Side-chain replacements in an antibody Fv against a Solimonas STAS domain

The target is a STAS domain-containing protein from Solimonas, possibly one domain of a longer chain. The site is a largely helical surface with adjoining loops.

Target sequence: MSGLPEKLDLHSVPGLMPRADMLAASGTLDLSGVRQVDSAGVAFLVELQRRARRQQRDLSYTGAGERLRRLAAFFEVDTLLKLA

Starting Fv: VH: QVQLVQSGAEVKKPGASVKVSCKASGYTLTNYAMHWVRQAPGQGLEWMGTIDAYDGEPNYAQKFQGRVSMTRDTSTSTVYMELSSLRYEDTAVYYCARSARDYSDPDSPGFGGFFAYWGQGTLVTVSS VL: QSVLTQPASVSGSPGQSITISCTGTSSDVFGFFMASWYQQHPGKAPKLMIYEDSERPSGVSSRFSGSKSGNTASLTISGLQAEDEADYYCFSLHVIYFRVFGGGTKLTVL

Modelled complex:
Amino acid sequence: MSGLPEKLDLHSVPGLMPRADMLAASGTLDLSGVRQVDSAGVAFLVELQRRARRQQRDLSYTGAGERLRRLAAFFEVDTLLKLA
Amino acid sequence: QVQLVQSGAEVKKPGASVKVSCKASGYTLTNYAMHWVRQAPGQGLEWMGTIDAYDGEPNYAQKFQGRVSMTRDTSTSTVYMELSSLRYEDTAVYYCARSARDYSDPDSPGFGGFFAYWGQGTLVTVSS
Amino acid sequence: QSVLTQPASVSGSPGQSITISCTGTSSDVFGFFMASWYQQHPGKAPKLMIYEDSERPSGVSSRFSGSKSGNTASLTISGLQAEDEADYYCFSLHVIYFRVFGGGTKLTVL
């Protein structure tokens, strides 16, 4: 289950925040259904990693597209995000 | 030891262009992003853009889009920033600054998007 | 230009502690993230003091500490010394502006 919308962006991210702790606890999130991502999407994925760390849990992402990988590299958070 | 040595001060007229160089030593240029930051006299720091390590493409702050060009020459380990259509308000000290994410090391620290090393700065003065 | 707002100046006496704030605007979706702090003495390049909100690089005194809560990052300097007199800039990743510096804070040690 991805748990994430097709558009992970400035418009969708605020509505995901109530689920952030649950998503951070999931161990693995599938991003293959994410078709559109912007900088707010990257910021959200960083926040999930920080919440997972506070919960003492591992979190990884699968199915990341090239646009997301390039945005993560641009912000220099690609290693932090653990994109499998 | 990591060193960033910049080209010397420049005086330019309005409408001209300036090209500042930043020679890197003590590491492999393409393994780290290089950023440019400027500081007008008596003012704060302002991020201008970067050449990232992932694909070597430049990315610019919106304010400078269309006037700035950032390039690198791996054979001389040098990064360049060129600013065109200069105005009086472009008078500033221009810094190159290297991030901390080492793309040659898969075990590099998780976040590297901060400026660990800085050049000495290059004063560019725009005057008639 | 004040995407990240810092007080223009702060002051303290030797031995005291001071805190410099760095606040994003209320219109930011997440505010800013992954803050770092830079010290700049006159005529010198900036020096990294804090990264990743609260991490201190090797060689930086433990008198410097950083934190971030909600829309505000903070730099705290304990046991103020004369050499701490400088300008201080916060810096952060930003979803709209990519990378932003705060406006800077002049610290005076009286």
């Amino acid at each position: 289950m991805s748990g994430l919308p097709e558009k992970l962006d400035l418009h969708s991210v605020p509505g995901l925040m109530p689920r952030a702790d649950m998503l951070a606890a999931s161990g693995t999130l599938d991003l293959s259904g994410v078709r559109q991502v912007d900088s707010a999407g990257v910021a959200f994925l960083v926040e999930l990693q920080r919440r997972a760390r506070r919960q003492q849990r591992d979190l990884s992402y699968t199915g990341a597209g090239e646009r997301l990988r390039r945005l993560a590299a641009f912000f220099e958070v690609d290693t932090l995000l653990k994109l499998a | 030891q990591v060193q960033l040595v910049q080209s010397g001060a420049e005086v330019k007229k309005p409408g001209a262009s300036v090209k500042v160089s930043c020679k890197a030593s003590g590491y492999t240029l393409t393994n780290y992003a290089m950023h440019w930051v400027r500081q007008a006299p008596g003012q704060g720091l302002e991020w201008m853009g970067t050449i990232d390590a992932y694909d070597g493409e430049p990315n610019y702050a919106q304010k400078f889009q269309g006037r700035v060009s950032m390039t690198r020459d791996t054979s001389t380990s040098t990064v360049y920033m060129e600013l065109s259509s200069l105005r009086y308000e472009d008078t500033a000290v221009y810094y190159c600054a290297r991030s901390a994410r080492d793309y040659s090391d898969p075990d590099s620290p998780g976040f590297g998007g901060f400026f660990a090393y800085w050049g000495q700065g290059t004063l560019v003065t725009v005057s008639s | 230009q004040s995407v990240l707002t810092q007080p223009a100046s702060v002051s303290g006496s030797p031995g005291q502690s001071i805190t410099i704030s760095c606040t994003g605007t209320s219109s930011d979706v997440f505010g800013f993230f992954m803050a770092s702090w830079y010290q700049q003495h006159p005529g010198k390049a900036p020096k990294l003091m804090i990264y990743e909100d609260s991490e201190r690089p090797s060689g930086v005194s433990s008198r410097f500490s950083g934190s971030k809560s909600g829309n505000t990052a903070s730099l705290t300097i304990s046991g103020l010394q004369a050499e701490d007199e400088a300008d201080y800039y916060c810096f952060s990743l930003h979803v709209i502006y990519f990378r932003v510096f705060g406006g800077g804070t002049k610290l005076t040690v009286l």

Numbering is sequential along each chain. H: and L: mark the binder's heavy and light chains, and unprefixed residues belong to the target. All structures and effects of sequence changes are computed, not measured. Each trial modifies the reference, the best design so far.

The first trial builds H:Y54A and L:F98Y from the starting design. The variant is predicted to bind about as strongly. In CDR-H2, alanine gives up the hydrogen bond from H:Tyr54 to Glu66 and its packing against Arg70 and Ala73. In CDR-L3, tyrosine preserves the contacts of L:Phe98 with Phe74 and Phe75. Keeping a ring there may suffice, while H:Tyr54 appears dispensable. Neither replacement is retained.

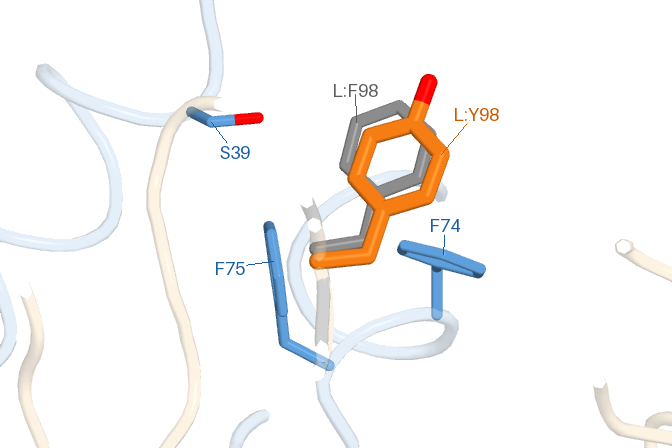
L:F98Y near Ser39, Phe74 and Phe75, with the old side chain gray, the new one orange and target residues blue. Each close-up shows one of several predicted models, with close polar atoms joined by dashes; the discussion ignores those that don't recur across predictions.

Given H:T50E and H:Y54S, the variant is expected to roughly equal the reference. In CDR-H2, glutamate trades the contact of H:Thr50 with Phe74 for a negative charge near Glu76, and H:Ser54 has no lasting partner. The contacts do not explain why this costs so little. The reference stands.

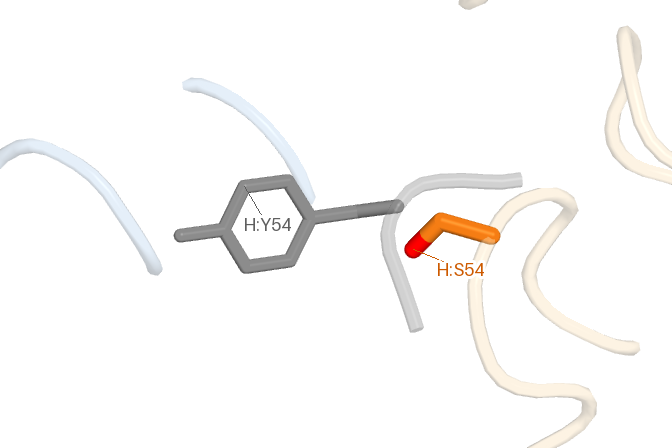
H:Y54S, with the old binder laid onto the new pose and no target residue close enough to draw.

According to the prediction, H:G110V with L:F98V weakens binding. H:Gly110 in CDR-H3 grazes Glu76, Thr79 and Leu80, whereas valine makes no steady contact. L:Val98 reaches Phe74 but not Phe75, plausibly because it is too short to span both rings. The pair is dropped.

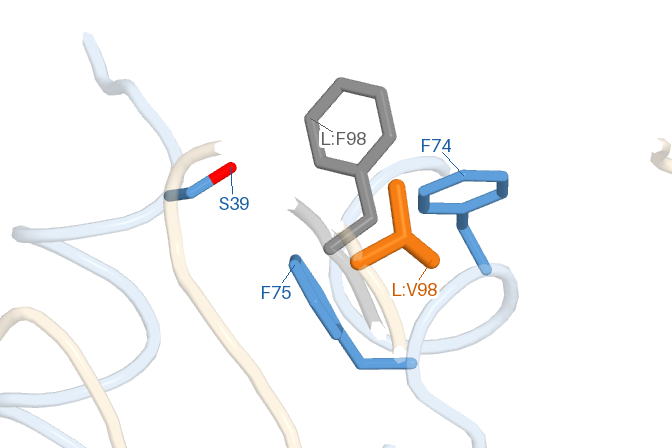
L:F98V near Ser39, Phe74 and Phe75.

The next variant carries H:S108N and H:G112V in CDR-H3. Its predicted binding is essentially unchanged. Position 108 loses a faint contact with Thr79. Position 112, formerly brushing Glu76, now rests against Val77, while H:Phe111 leaves that residue. One hydrophobic contact seems to substitute for another, and the reference stays.

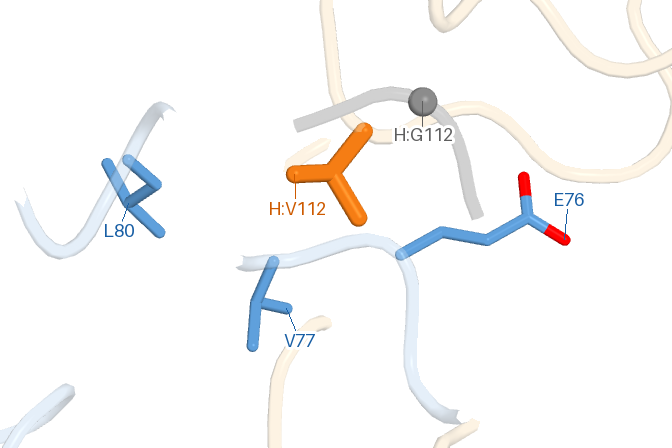
H:G112V near Glu76, Val77 and Leu80.

With H:S99Q and L:R99K, binding is expected to fall far short of the reference. The complex cannot be modelled reliably, so the new contacts are unknown. Originally, H:Ser99 in CDR-H3 hydrogen-bonds to Glu76, and L:Arg99 in CDR-L3 forms a salt bridge with Glu76 and a hydrogen bond to the Phe74 backbone. Disturbing both sides of this polar cluster may be responsible. Both replacements are discarded.

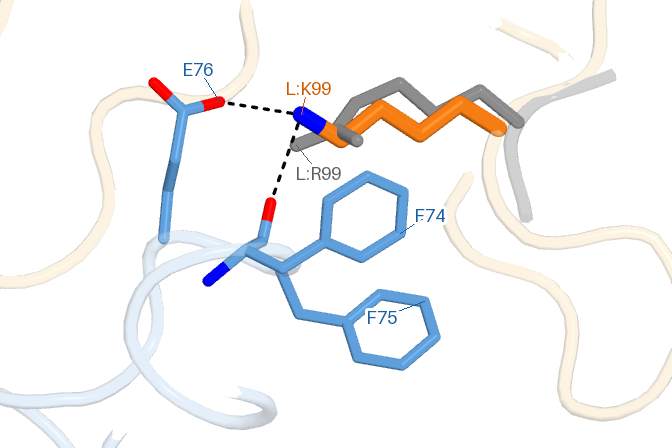
L:R99K near Phe74, Phe75 and Glu76.

The prediction for H:R101F with L:V95Y is a much poorer hold on the target. In CDR-H3, phenylalanine forfeits the salt bridge from H:Arg101 to Asp78 and its hydrogen bond and packing with Thr79. In CDR-L3, L:Val95 lies against Ser39 and Ala40; tyrosine keeps Ser39, adding a backbone hydrogen bond, but exchanges Ala40 for Leu10. Lost polar pairing or added bulk could be the cause. Neither is kept.

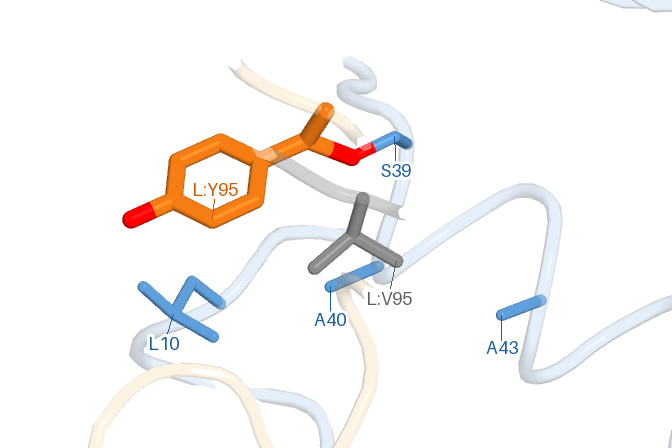
L:V95Y near Leu10, Ser39, Ala40 and Ala43.

L:F30I and L:A35V are then built into CDR-L1. This variant is the stronger predicted binder. L:Phe30 covers Val13, Met17, Ala43 and Phe44, while isoleucine keeps only Met17 and Ala43. Position 35 has no steady target contact before or after. The contacts do not account for the gain, though a compact side chain might seat better or valine might support the loop. This variant becomes the reference.

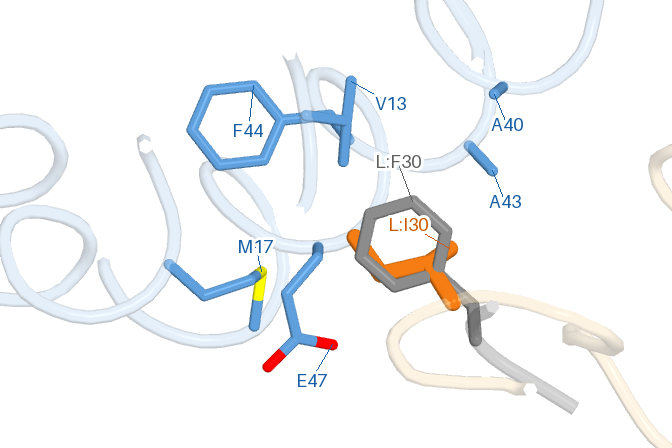
L:F30I near Val13, Met17, Ala40, Ala43, Phe44 and Glu47.

Given L:F33Y and L:F98D, the variant is expected to bind far more weakly than the new reference. In CDR-L1, tyrosine keeps the contacts of L:Phe33 with Ala43 and Val46. L:Asp98 loses Phe75 and sets a charge against Phe74. A carboxylate on this nonpolar patch is the likelier liability, although the added hydroxyl is not tested alone. The pair is set aside.

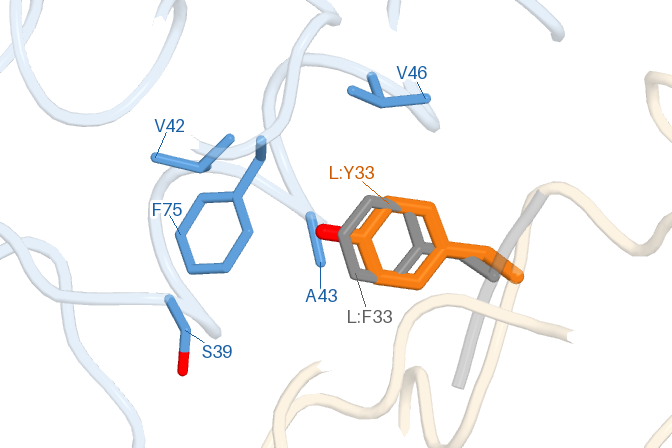
L:F33Y near Ser39, Val42, Ala43, Val46 and Phe75.

H:S99D with L:I30L is predicted to hold the target much less well. No dependable binding arrangement emerges, leaving open the fate of the H:Ser99 bond to Glu76 and the L:Ile30 contacts with Met17 and Ala43. Aspartate could repel Glu76, a more obvious problem than the change to leucine. The reference is unchanged.

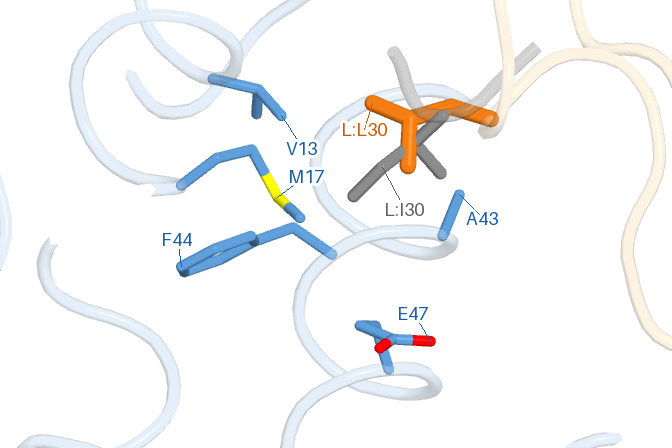
L:I30L, laid onto the earlier design's pose, near Val13, Met17, Ala43, Phe44 and Glu47.

Another variant combines H:A33N and H:P109L. It is modelled as neither stronger nor weaker. In CDR-H1, H:Ala33 only skims Glu76, whereas asparagine packs against it and donates a hydrogen bond. Position 109 in CDR-H3 remains marginal near Thr79, and H:Tyr54 disengages. The added bond brings no evident net benefit, and neither replacement is adopted.

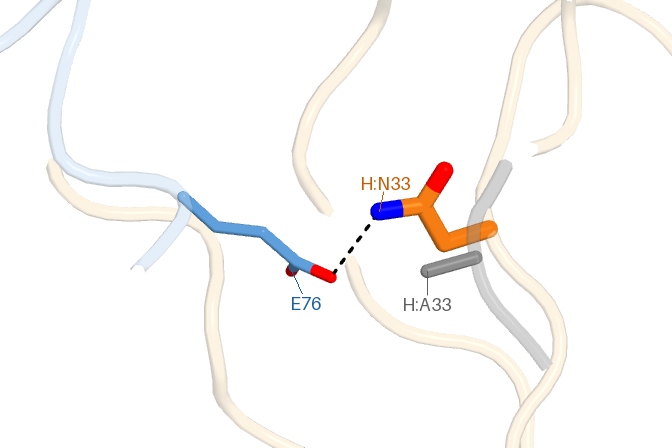
H:A33N near Glu76.

With H:Y54D and L:F98P, the variant is expected to fall well below the reference. H:Asp54 loses the tyrosine's contacts, and L:Pro98 still touches Phe74 and Phe75. Since losing H:Tyr54 is tolerated earlier, proline's constraint on CDR-L3 or the new negative charge is a more plausible cause. Both are dropped.

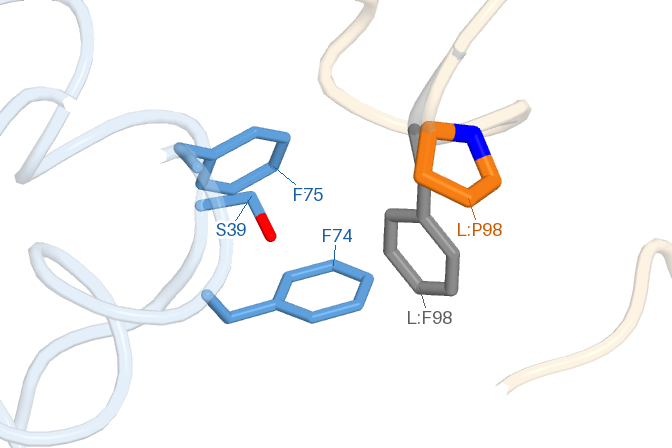
L:F98P near Ser39, Phe74 and Phe75.

According to the prediction, H:R101K with H:G110T leaves binding about the same. Lysine lies against Thr79 without the arginine's bonds to Asp78 and Thr79. Threonine turns the glycine's glancing contacts into packing with Thr79 and Leu80, plus a backbone hydrogen bond to Leu80. Gains may offset losses, so the Asp78 salt bridge appears replaceable. The reference stands.

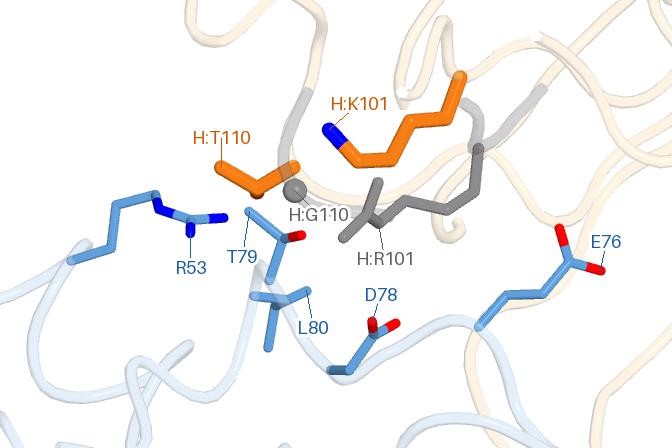
H:G110T and H:R101K near Arg53, Glu76, Asp78, Thr79 and Leu80.

The H:Y54I and L:H94L variant is built next. It is a much weaker predicted binder. H:Ile54 loses the tyrosine's contacts, and position 94 in CDR-L3 shifts from grazing Phe75 to grazing Ser39. Elsewhere, L:Glu52 loses its salt bridge with Arg53, L:Met34 leaves Val46, and L:Lys68 approaches the like-charged Arg50. This suggests a displaced light chain, and the pair is discarded.

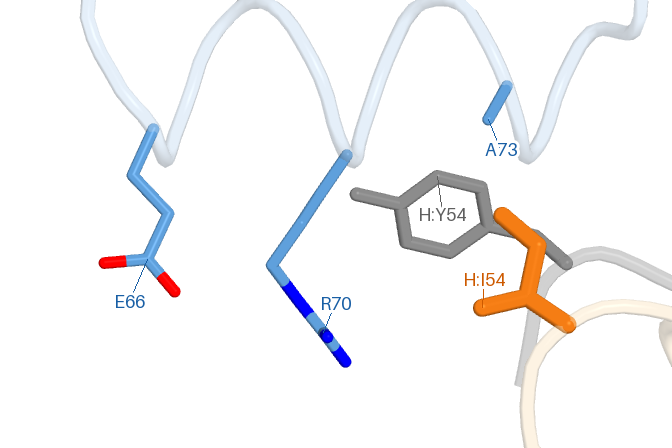
H:Y54I near Glu66, Arg70 and Ala73.

Given H:S108N and L:I30T, binding is expected to fall short of the reference. H:Asn108 again loses the faint Thr79 contact, and L:Thr30 touches Val13 instead of Met17 and Ala43. Because H:S108N appears earlier in a neutral pair, the smaller, more polar threonine is the likelier cause. Neither is retained.

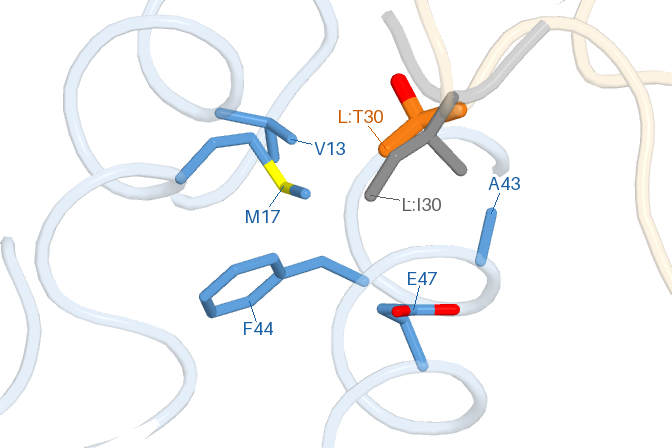
L:I30T near Val13, Met17, Ala43, Phe44 and Glu47.

H:Y103N with L:M34Y is predicted to loosen the hold on the target greatly. H:Tyr103 in CDR-H3 packs against and hydrogen-bonds to Asp78 and Ala73, the latter through its backbone; asparagine engages neither. In CDR-L1, tyrosine keeps the Leu80 contact of L:Met34 but loses Val46. Shorter reach in one loop or a rigid ring in the other could be responsible. The reference stays.

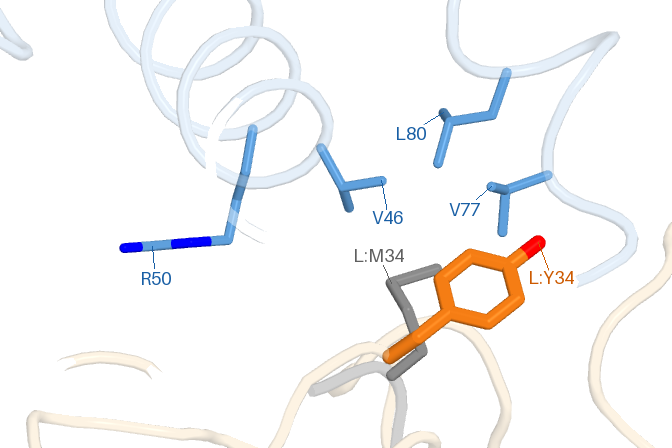
L:M34Y near Val46, Arg50, Val77 and Leu80.

H:A33V and L:R99H are introduced together. The variant is modelled as the stronger binder. Valine packs against Glu76, which alanine only skims. Histidine gives up the arginine's bonds to Glu76 and the Phe74 backbone and instead lies against Phe74 and Phe75. H:Gly112 gains a backbone hydrogen bond with Glu76, while H:Tyr54 detaches. Closer packing may outweigh the lost salt bridge, though neither replacement is isolated. This variant becomes the reference.

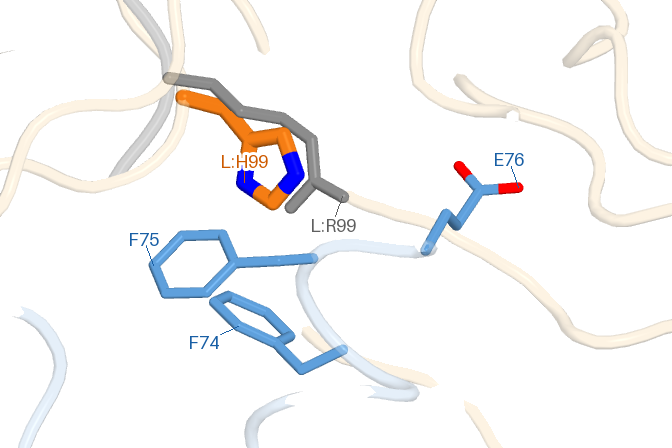
L:R99H near Phe74, Phe75 and Glu76.

With H:V33N and L:I30F, the variant is expected to fall far short of that reference. Asparagine keeps the Glu76 packing and adds a hydrogen bond. Phenylalanine adds Val13 and Phe44 to the isoleucine's contacts with Met17, Ala43 and Glu47, while H:Gly110 loses its backbone bond to Leu80. The richer contacts do not explain the decline, although the larger ring may shift the fit. Both are dropped.

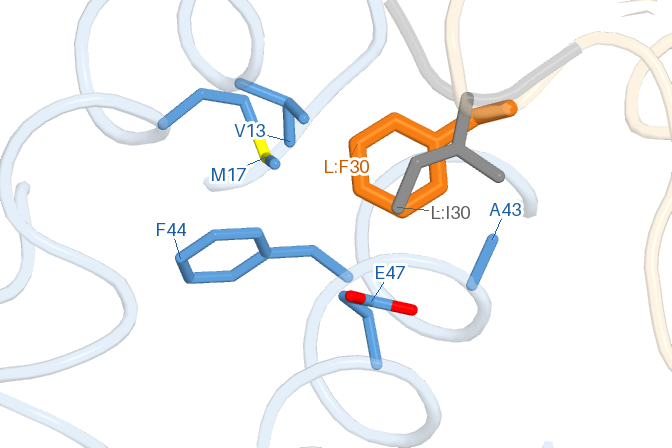
L:I30F near Val13, Met17, Ala43, Phe44 and Glu47.

The best design carries H:A33V, L:F30I, L:A35V and L:R99H. Its interface is modelled with confidence, and its predicted binding is far stronger than that of the start.

Final Fv: VH: QVQLVQSGAEVKKPGASVKVSCKASGYTLTNYVMHWVRQAPGQGLEWMGTIDAYDGEPNYAQKFQGRVSMTRDTSTSTVYMELSSLRYEDTAVYYCARSARDYSDPDSPGFGGFFAYWGQGTLVTVSS VL: QSVLTQPASVSGSPGQSITISCTGTSSDVIGFFMVSWYQQHPGKAPKLMIYEDSERPSGVSSRFSGSKSGNTASLTISGLQAEDEADYYCFSLHVIYFHVFGGGTKLTVL

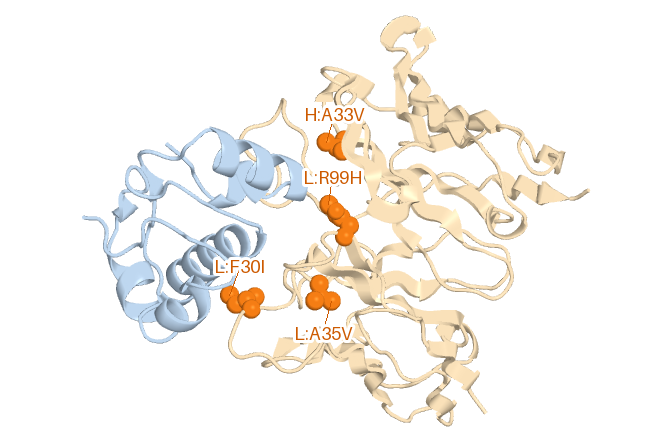
The final complex, with the target pale blue, the binder pale orange and side chains that differ from the start as orange spheres.

The predictions favor a binder centered on Phe74, Phe75 and Glu76, although paired replacements make each preference an inference. The phenylalanines suit an aromatic ring at L:98, supported by L:Leu93 and L:His99. Glu76 suits neutral hydrogen bonds from H:His35 and H:Ser99, with valine packing at H:33. The helical face around Met17, Ala43 and Val46 suits isoleucine at L:30 alongside L:Phe33 and L:Met34. At the edges, L:Asp53 and L:Glu52 complement Arg50 and Arg53, while H:Arg101 and H:Tyr103 offer long hydrogen-bond donors to Thr79 and Asp78. The H:Tyr54 contacts appear optional. The predictions disfavor variants with glutamine or aspartate at H:99, nonaromatic residues at L:98, or threonine or phenylalanine at L:30, and they do not reward added contacts for their own sake.